A nanobody against a resolvase-type recombinase domain

The starting design was a 126-residue nanobody (VHH) that lay with its CDR3 along a strand of the target, while CDR1, CDR2 and part of the framework rested against a neighbouring helix and loop. The target was a bacterial protein containing a resolvase/invertase-type recombinase catalytic domain.

Target sequence: MSKYVPLRVACDRLGVHANTIRRWADTGQLPSIRTQGNQRLFDIDSYLKEKEGEKRRKICYCRVSSHKQRDDLERQVEFMRRRYPNHEIITDIGSGLNFKRKGLISILDWVSERTVCEIVVAHRDRLVRFGFDLIEWFGKKFSCEIVVLDENKLSPTEELTRDLLSIIHVFSYRMHGLRKYQREIKEDKDIPKPTTNGDSEEMDGNGSICV

Starting nanobody sequence: QVQLVESGGALVQPGGSLRLSCAASGFTFSNSDMRWYRQAPGKEREWVAAIIARSGRKTYEDSVKGRFTISRDDARNTVYLQMNSLKPEDTAVYYCAAPLSTTYSDGDWTIYKQHWGQGTQVTVSS

Structure prediction before any mutation:
Amino acid sequence: MSKYVPLRVACDRLGVHANTIRRWADTGQLPSIRTQGNQRLFDIDSYLKEKEGEKRRKICYCRVSSHKQRDDLERQVEFMRRRYPNHEIITDIGSGLNFKRKGLISILDWVSERTVCEIVVAHRDRLVRFGFDLIEWFGKKFSCEIVVLDENKLSPTEELTRDLLSIIHVFSYRMHGLRKYQREIKEDKDIPKPTTNGDSEEMDGNGSICV
Amino acid sequence: QVQLVESGGALVQPGGSLRLSCAASGFTFSNSDMRWYRQAPGKEREWVAAIIARSGRKTYEDSVKGRFTISRDDARNTVYLQMNSLKPEDTAVYYCAAPLSTTYSDGDWTIYKQHWGQGTQVTVSS
Repeated sequence: MSKYVPLRVACDRLGVHANTIRRWADTGQLPSIRTQGNQRLFDIDSYLKEKEGEKRRKICYCRVSSHKQRDDLERQVEFMRRRYPNHEIITDIGSGLNFKRKGLISILDWVSERTVCEIVVAHRDRLVRFGFDLIEWFGKKFSCEIVVLDENKLSPTEELTRDLLSIIHVFSYRMHGLRKYQREIKEDKDIPKPTTNGDSEEMDGNGSICV
Repeated sequence: QVQLVESGGALVQPGGSLRLSCAASGFTFSNSDMRWYRQAPGKEREWVAAIIARSGRKTYEDSVKGRFTISRDDARNTVYLQMNSLKPEDTAVYYCAAPLSTTYSDGDWTIYKQHWGQGTQVTVSS
């Protein structure tokens, strides 16, 4: 819901003279309504969001889980370039379980700096395996919309299977009762593996950013 | 600084031909995919053709297949669009575009940013 404010508040918020506010409202540049008492009220928040959106970056994000899927990544990029010719395109090769993906982290940093207003993904699983709603909430907090083109599309079965095996590997490392899966996980180069020797760059939990 | 400068737009009769050129500078042209887009009045910009640097593969939007040919001259840093059998629906401003990229961490992530020319007007009418 838009919040409408009186002229004095509008002047203070925008740092302009009352005559400028009236001129902007008269020309339609600044959204306004009139009350039954003929008092004019102004929607400053919508005006500022529109001006910020005009200056902000718009991004398409494309991802596949392994280098074996590079052709698939190129098809995603081409689709986005054709449909969104003015968007920057950021790509990652890495599991949707990996929140330390450099492309993802860079986008989130830019969102937190209020320099991005839109992120387009083909489907939810391109962005993350889990936690889409948290990232969407984060984006909204910084006036960045996440646009999902196909809400019902699922990841390829191979990606889902490898992510599941990676989850099982994390548990089997900490719970010896799952050791029947350890050989299969150990031999699969595409499954993200936990760090064991202080080299802790993968599967480090959600939202942790270490500089 | 990246520059793309289109030329060759003109008024032509239906069935006529034009050749558009786009001179590029400020980047390694031979490593860049090059693309043509067009924008008719009141419509969104749409992709027309692309030529891929690595493979040399040419691709076209369905409505221009067989009539338009994209080509490139790496020695002159120029991409071309040969347009034959022009129709009134081809009337638009034509833009050259280069999706320049930086790839990081052995190809693990990439940023693509589209760079545009100023456009050249093509008008097809009797």

All structures here, and every gain, loss or lack of change in binding, were computed rather than measured. Numbering is sequential along each chain and follows no antibody scheme.

In CDR3, Asp108, Thr110 and Tyr112 paired backbone to backbone with the target's Ile93, Thr91 and Ile89. Along the target's helix, the nanobody's Arg54 and Arg35 formed salt bridges with Glu74 and Glu78, respectively, and its Trp47 leaned on Arg82. The target's Arg81 was surrounded by the nanobody's Arg35, Tyr37, Pro99 and Gln114. Framework residues Tyr37 and Trp116 covered the target's Pro85 in the loop beyond. Each replacement was made in the baseline, meaning the best design up to that point, and judged against it.

The first round tried W109Y in CDR3, where the tryptophan lay against the target's Asp92, Lys102, Gly103 and Ser106. The replacement left predicted binding essentially unchanged. Tyrosine still met Lys102 and Gly103, traded Asp92 for Ile90, and hydrogen-bonded to Ser106. This patch apparently accepted either aromatic ring, with the hydroxyl perhaps compensating for the smaller surface. The baseline kept its tryptophan.

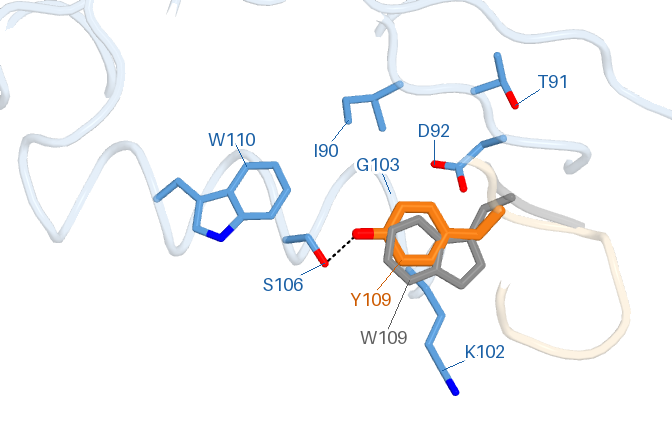
W109Y, with the old side chain in gray, the new one in orange, and target residues including Ile90, Asp92, Lys102 and Ser106 in blue. Only one of the repeated predictions is pictured each time, with dashes for its possible hydrogen bonds; the text follows the consensus of the predictions, so the two can differ.

Round two, R54G, removed the CDR2 side chain that paired with the target's Glu74. The prediction was that binding would probably be about the same with this replacement. Glycine made no lasting contact, while a salt bridge appeared elsewhere between the nanobody's Glu44 and the target's Arg83. Either the original pair was worth little, as is common for exposed salt bridges, or the new one offset its loss. Arg54 stayed.

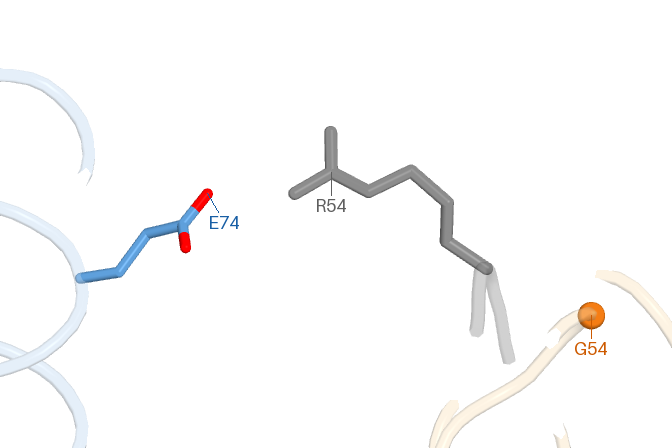
R54G beside the target's Glu74.

Round three brought Y112L to the paired stretch of CDR3, where the tyrosine side chain touched the target's Val77, Ile89 and Thr91. The computed call: better. Leucine preserved the backbone pairing and the packing against Val77 and Ile89, giving up Thr91. The nanobody's Thr110 gained a hydrogen bond to that threonine, and its Gln114 gained one to the backbone of the target's Pro85. A compact aliphatic side chain probably suited the hydrophobic spot between helix and strand and let its neighbours settle. Y112L entered the baseline.

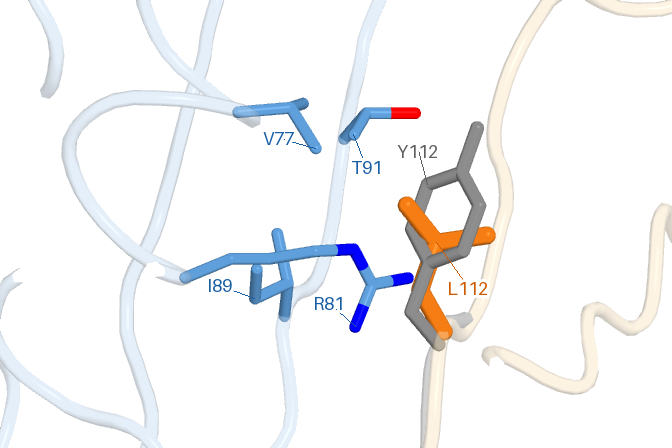
Y112L among the target's Val77, Arg81, Ile89 and Thr91.

In round four, Q114I replaced the CDR3 glutamine that now bonded to the backbone of the target's Pro85. In the model, it seemed strongly unfavorable to binding. Isoleucine lay against the target's Asn86, and the nanobody shifted. Its Tyr37 switched backbone partners from Arg81 to Pro85, its Arg35 lost Glu78, and its Trp47 left Arg82. A branched side chain unable to hydrogen-bond may have pushed this edge of the interface out of register. It was not kept.

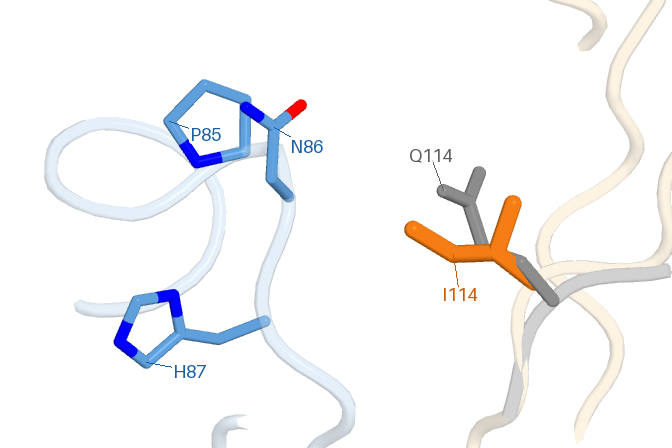
Q114I with the target's Pro85, Asn86 and His87, the old binder laid onto the new pose.

Round five, Q114Y, exchanged the same glutamine, with its bond to the target's Pro85, for an aromatic residue bearing a hydroxyl. This greatly weakened predicted binding, and the baseline stood. The variant could not be placed reliably, so there were no new contacts to interpret. The ring may simply have been too large for the space beside the target's loop.

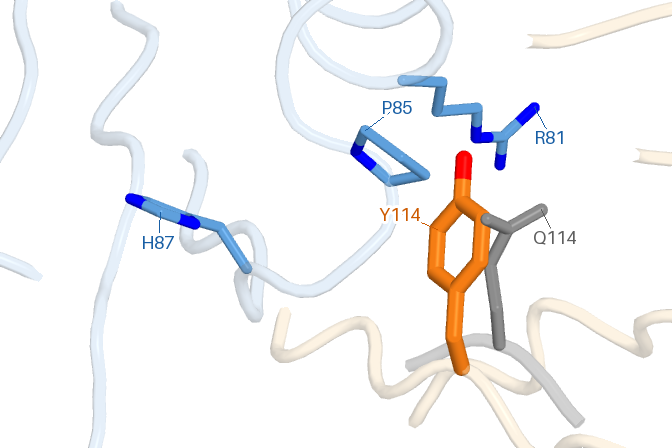
Q114Y near the target's Arg81, Pro85 and His87.

Round six used R54Y to put a tyrosine where the CDR2 arginine reached the target's Glu74. With this replacement, binding would probably be severely compromised, according to the prediction. No dependable arrangement of the complex emerged. Since glycine had been tolerated here, loss of the salt bridge alone was an unlikely cause, and a rigid ring was more plausibly hard to accommodate. The arginine remained.

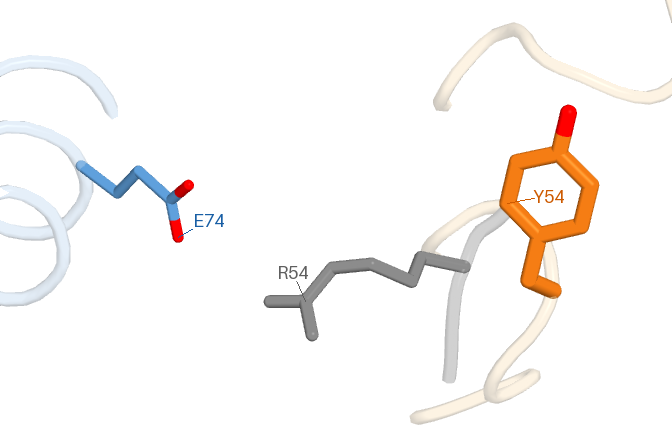
R54Y with the target's Glu74, the variant laid onto the earlier design's pose.

Round seven tried Q114R, substituting a longer, charged hydrogen-bond donor for the amide that contacted the backbone of the target's Pro85. The predicted verdict: far worse. The binding geometry was too uncertain to read. Added positive charge near the target's Arg81 could have contributed, but the losses with isoleucine and tyrosine suggested a broader need for glutamine's size and neutral polarity. Gln114 was retained.

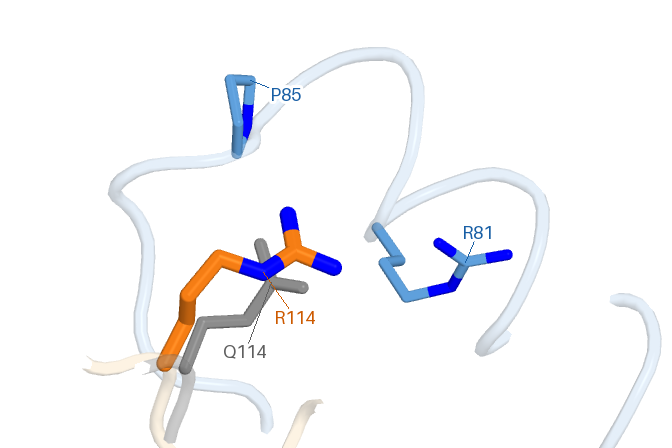
Q114R near the target's Arg81 and Pro85.

Round eight made L100V, shortening a CDR3 residue that had no persistent contact with the target. Placed in the baseline, it appeared favorable to predicted binding. Valine made no lasting contact either, but the interface rearranged. The target's Glu78 left the nanobody's Arg35 for a salt bridge with Arg57 and a hydrogen bond with Thr59, and Arg57 also came near the target's like-charged Arg75. The nanobody's Leu112 lost its contact with Val77, and its Gln114 lost the bond to Pro85. These mixed changes did not explain the gain, which may have come from the shape of the loop. L100V was carried forward alongside Y112L.

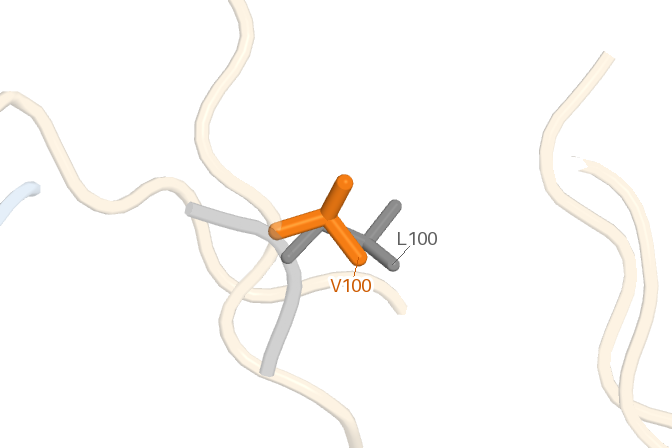
L100V, with no target residue close enough to be drawn.

Round nine, K113T, changed a CDR3 lysine that rested against Glu88 on the target's strand. It weakened modelled binding and was set aside. Threonine no longer reached Glu88 and only grazed the target's Arg81. Lysine's length, and perhaps its positive charge near an acidic residue, seemed useful even without a defined salt bridge.

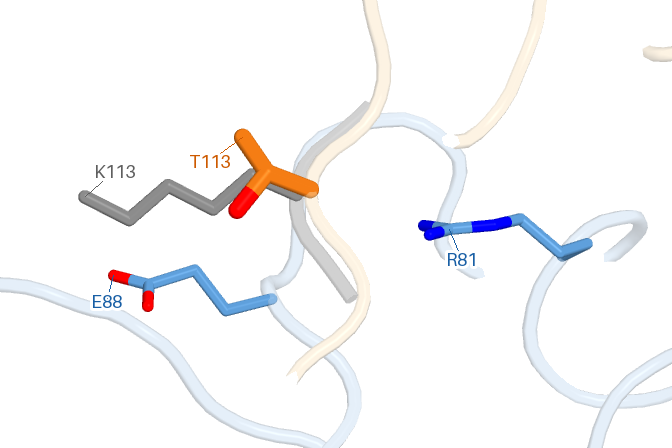
K113T with the target's Arg81 and Glu88.

Round ten repeated Q114Y in the baseline containing Val100, where the glutamine lay against the target's Arg81. Were tyrosine put here, binding would again be expected to suffer badly. The complex had no trustworthy placement, and glutamine stayed. Because this baseline already lacked the bond from Gln114 to the target's Pro85, poor fit seemed a better explanation than the loss of that bond.

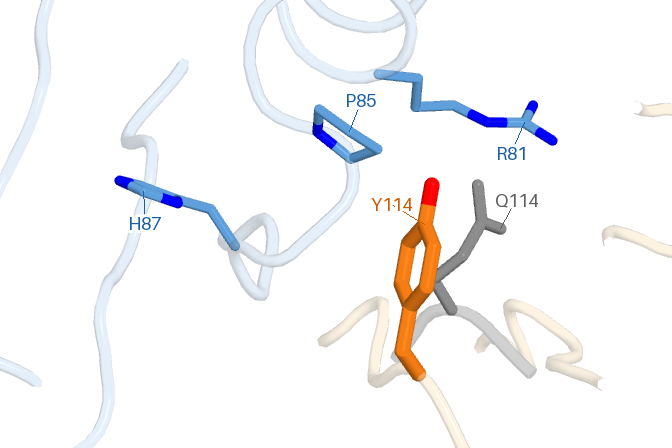
Q114Y alongside the target's Arg81, Pro85 and His87.

In round eleven, K113Y put a ring in place of the lysine lying on the target's Glu88. The computed call: worse. Tyrosine kept contact with Glu88. Elsewhere, the target's Glu78 went back from the nanobody's Arg57 and Thr59 to Arg35, and the nanobody's Leu112 regained Val77. Taken with the threonine result, this suggested that touching Glu88 was not enough, and that a flexible, positive side chain suited it better. The baseline held on to Lys113.

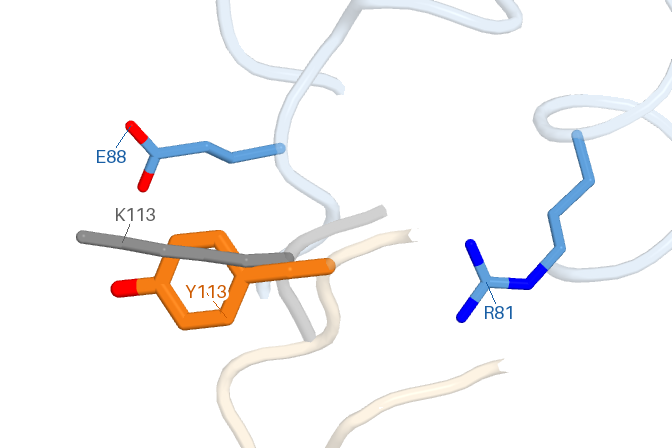
K113Y with the target's Arg81 and Glu88.

Round twelve tried R35Q in CDR1. In this baseline the arginine lay against the target's Arg81, positive charge beside positive charge, and had no salt bridge to Glu78. The replacement seemed inconsequential for predicted binding. Glutamine still touched Arg81, and the nanobody's Ile52 and Pro99 gained packing against Glu78 and Arg81, respectively. Its Thr59 and the backbone of its Leu112 lost hydrogen bonds to those same target residues. Better packing and relief of repulsion may have balanced the losses. Arg35 stayed.

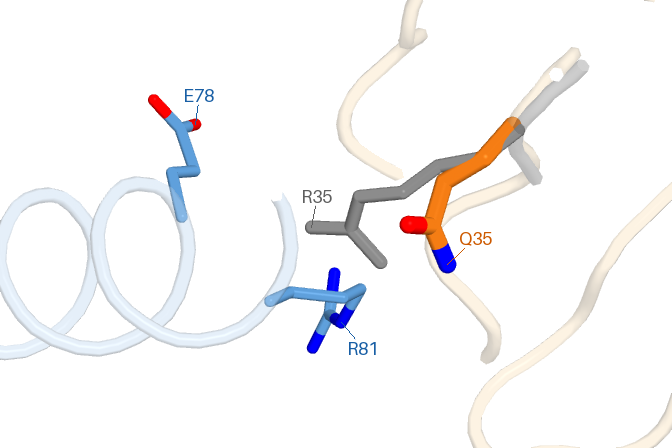
R35Q beside the target's Glu78 and Arg81.

Round thirteen, D108N, neutralized the CDR3 aspartate that hydrogen-bonded to the target's His67 and paired through its backbone with Ile93. It left computed binding much as it was. Asparagine preserved both interactions, although the bond between the nanobody's Thr59 and the target's Glu78 disappeared. Hydrogen bonding apparently mattered more here than charge. The replacement was not adopted.

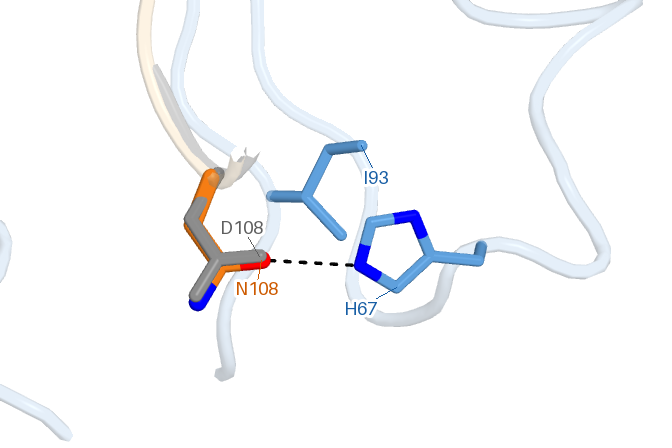
D108N with the target's His67 and Ile93.

Round fourteen made L112W. The leucine sat against the target's Ile89, and its backbone bonded to both Ile89 and Arg81. With tryptophan there, the prediction was that binding would probably be greatly impaired. No reliable docked structure was obtained. Leucine had already outranked tyrosine, so the likeliest reading was a site with limited room, where a bulky ring could disturb the adjoining backbone pairing. Leu112 remained.

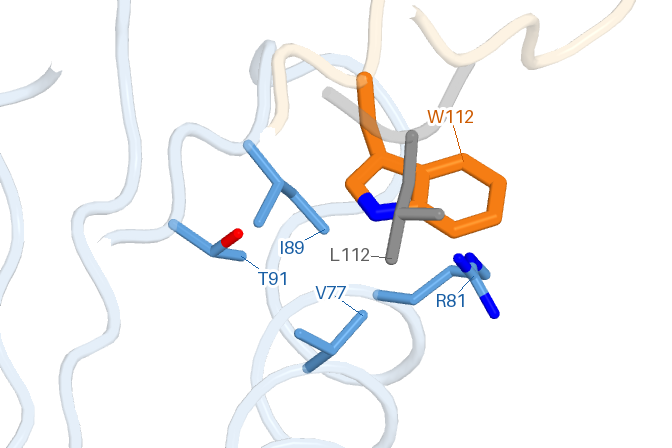
L112W among the target's Val77, Arg81, Ile89 and Thr91.

Round fifteen tried P99D at a CDR3 proline that only brushed the target's Arg81. The predicted verdict: far better. Aspartate lay against Arg81 and formed a salt bridge with it. The nanobody's Arg35 recovered its bridge to the target's Glu78, taking over from Arg57 and Thr59. Its Ile52 also met Glu78, while its Asp33 came near that like charge. The new carboxylate probably both anchored Arg81 and eased its repulsion of Arg35, allowing a network of alternating charges. P99D joined the baseline.

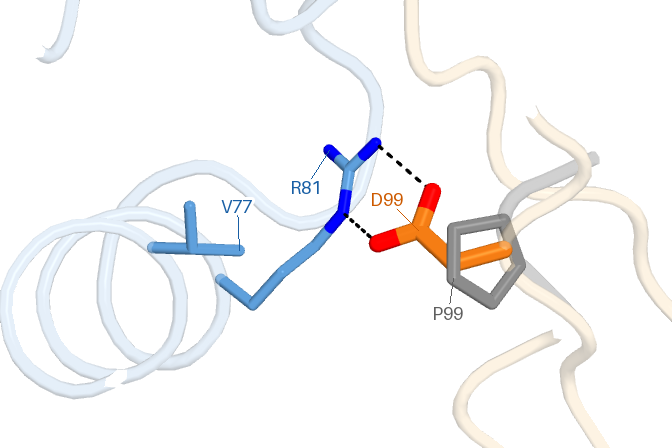
P99D near the target's Val77 and Arg81.

Round sixteen returned to R35Q, with Asp99 present and the arginine now bridging to the target's Glu78 while lying against Arg81. In this baseline, the replacement appeared highly unfavorable to predicted binding. Glutamine lost the salt bridge and scarcely reached Arg81, and the nanobody's Tyr37 and Leu112 both lost their hydrogen bonds to that target arginine. A restored bond from the nanobody's Thr59 to Glu78 evidently did not compensate. Compared with round twelve, this suggested that Arg35 was dispensable when unpaired but important within the charge network. It was kept.

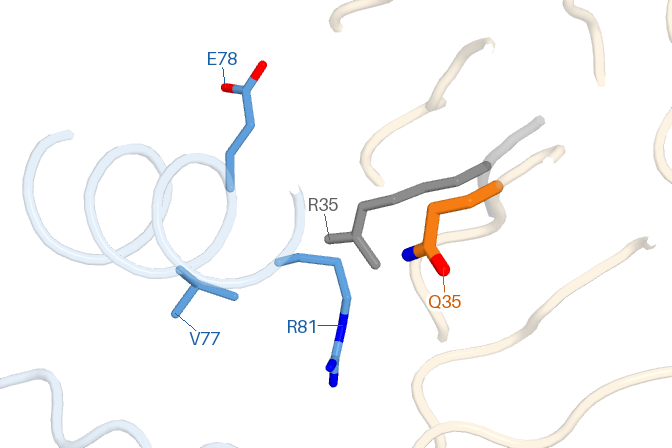
R35Q with the target's Val77, Glu78 and Arg81.

The best design overall therefore carried Y112L, L100V and P99D. It was predicted to bind far better than the start, and its interface was modelled with confidence.

Final nanobody sequence: QVQLVESGGALVQPGGSLRLSCAASGFTFSNSDMRWYRQAPGKEREWVAAIIARSGRKTYEDSVKGRFTISRDDARNTVYLQMNSLKPEDTAVYYCAADVSTTYSDGDWTILKQHWGQGTQVTVSS

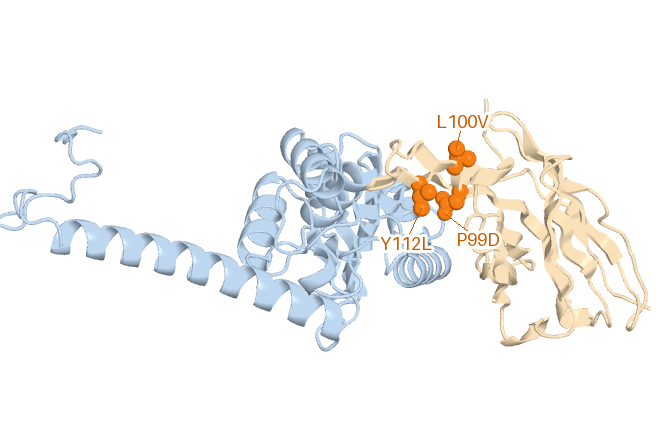
The whole final complex, with the target in pale blue, the nanobody in pale orange, and the side chains that differ from the start as orange spheres.

Against this target, the predictions favored a binder that paired its CDR3 backbone with the strand from Ile89 to Ile93 and matched the charges on the adjacent helix. That meant an acidic residue at binder position 99 for the target's Arg81, together with arginine at 35 for Glu78. They also favored a compact hydrophobic leucine at 112 against the target's Val77 and Ile89, lysine at 113 beside Glu88, and glutamine at 114 near Arg81 and Pro85. Valine was preferred to leucine at binder position 100, apparently for indirect reasons. The framework's Tyr37, Trp47 and Trp116 also lined the interface, but were never varied.

There was latitude in the binder for tyrosine at 109, asparagine at 108 and glycine at 54. The predictions argued against aromatic rings at 54 and 112, threonine or tyrosine at 113, isoleucine, tyrosine or arginine at 114, and neutralizing Arg35 once Asp99 was in place.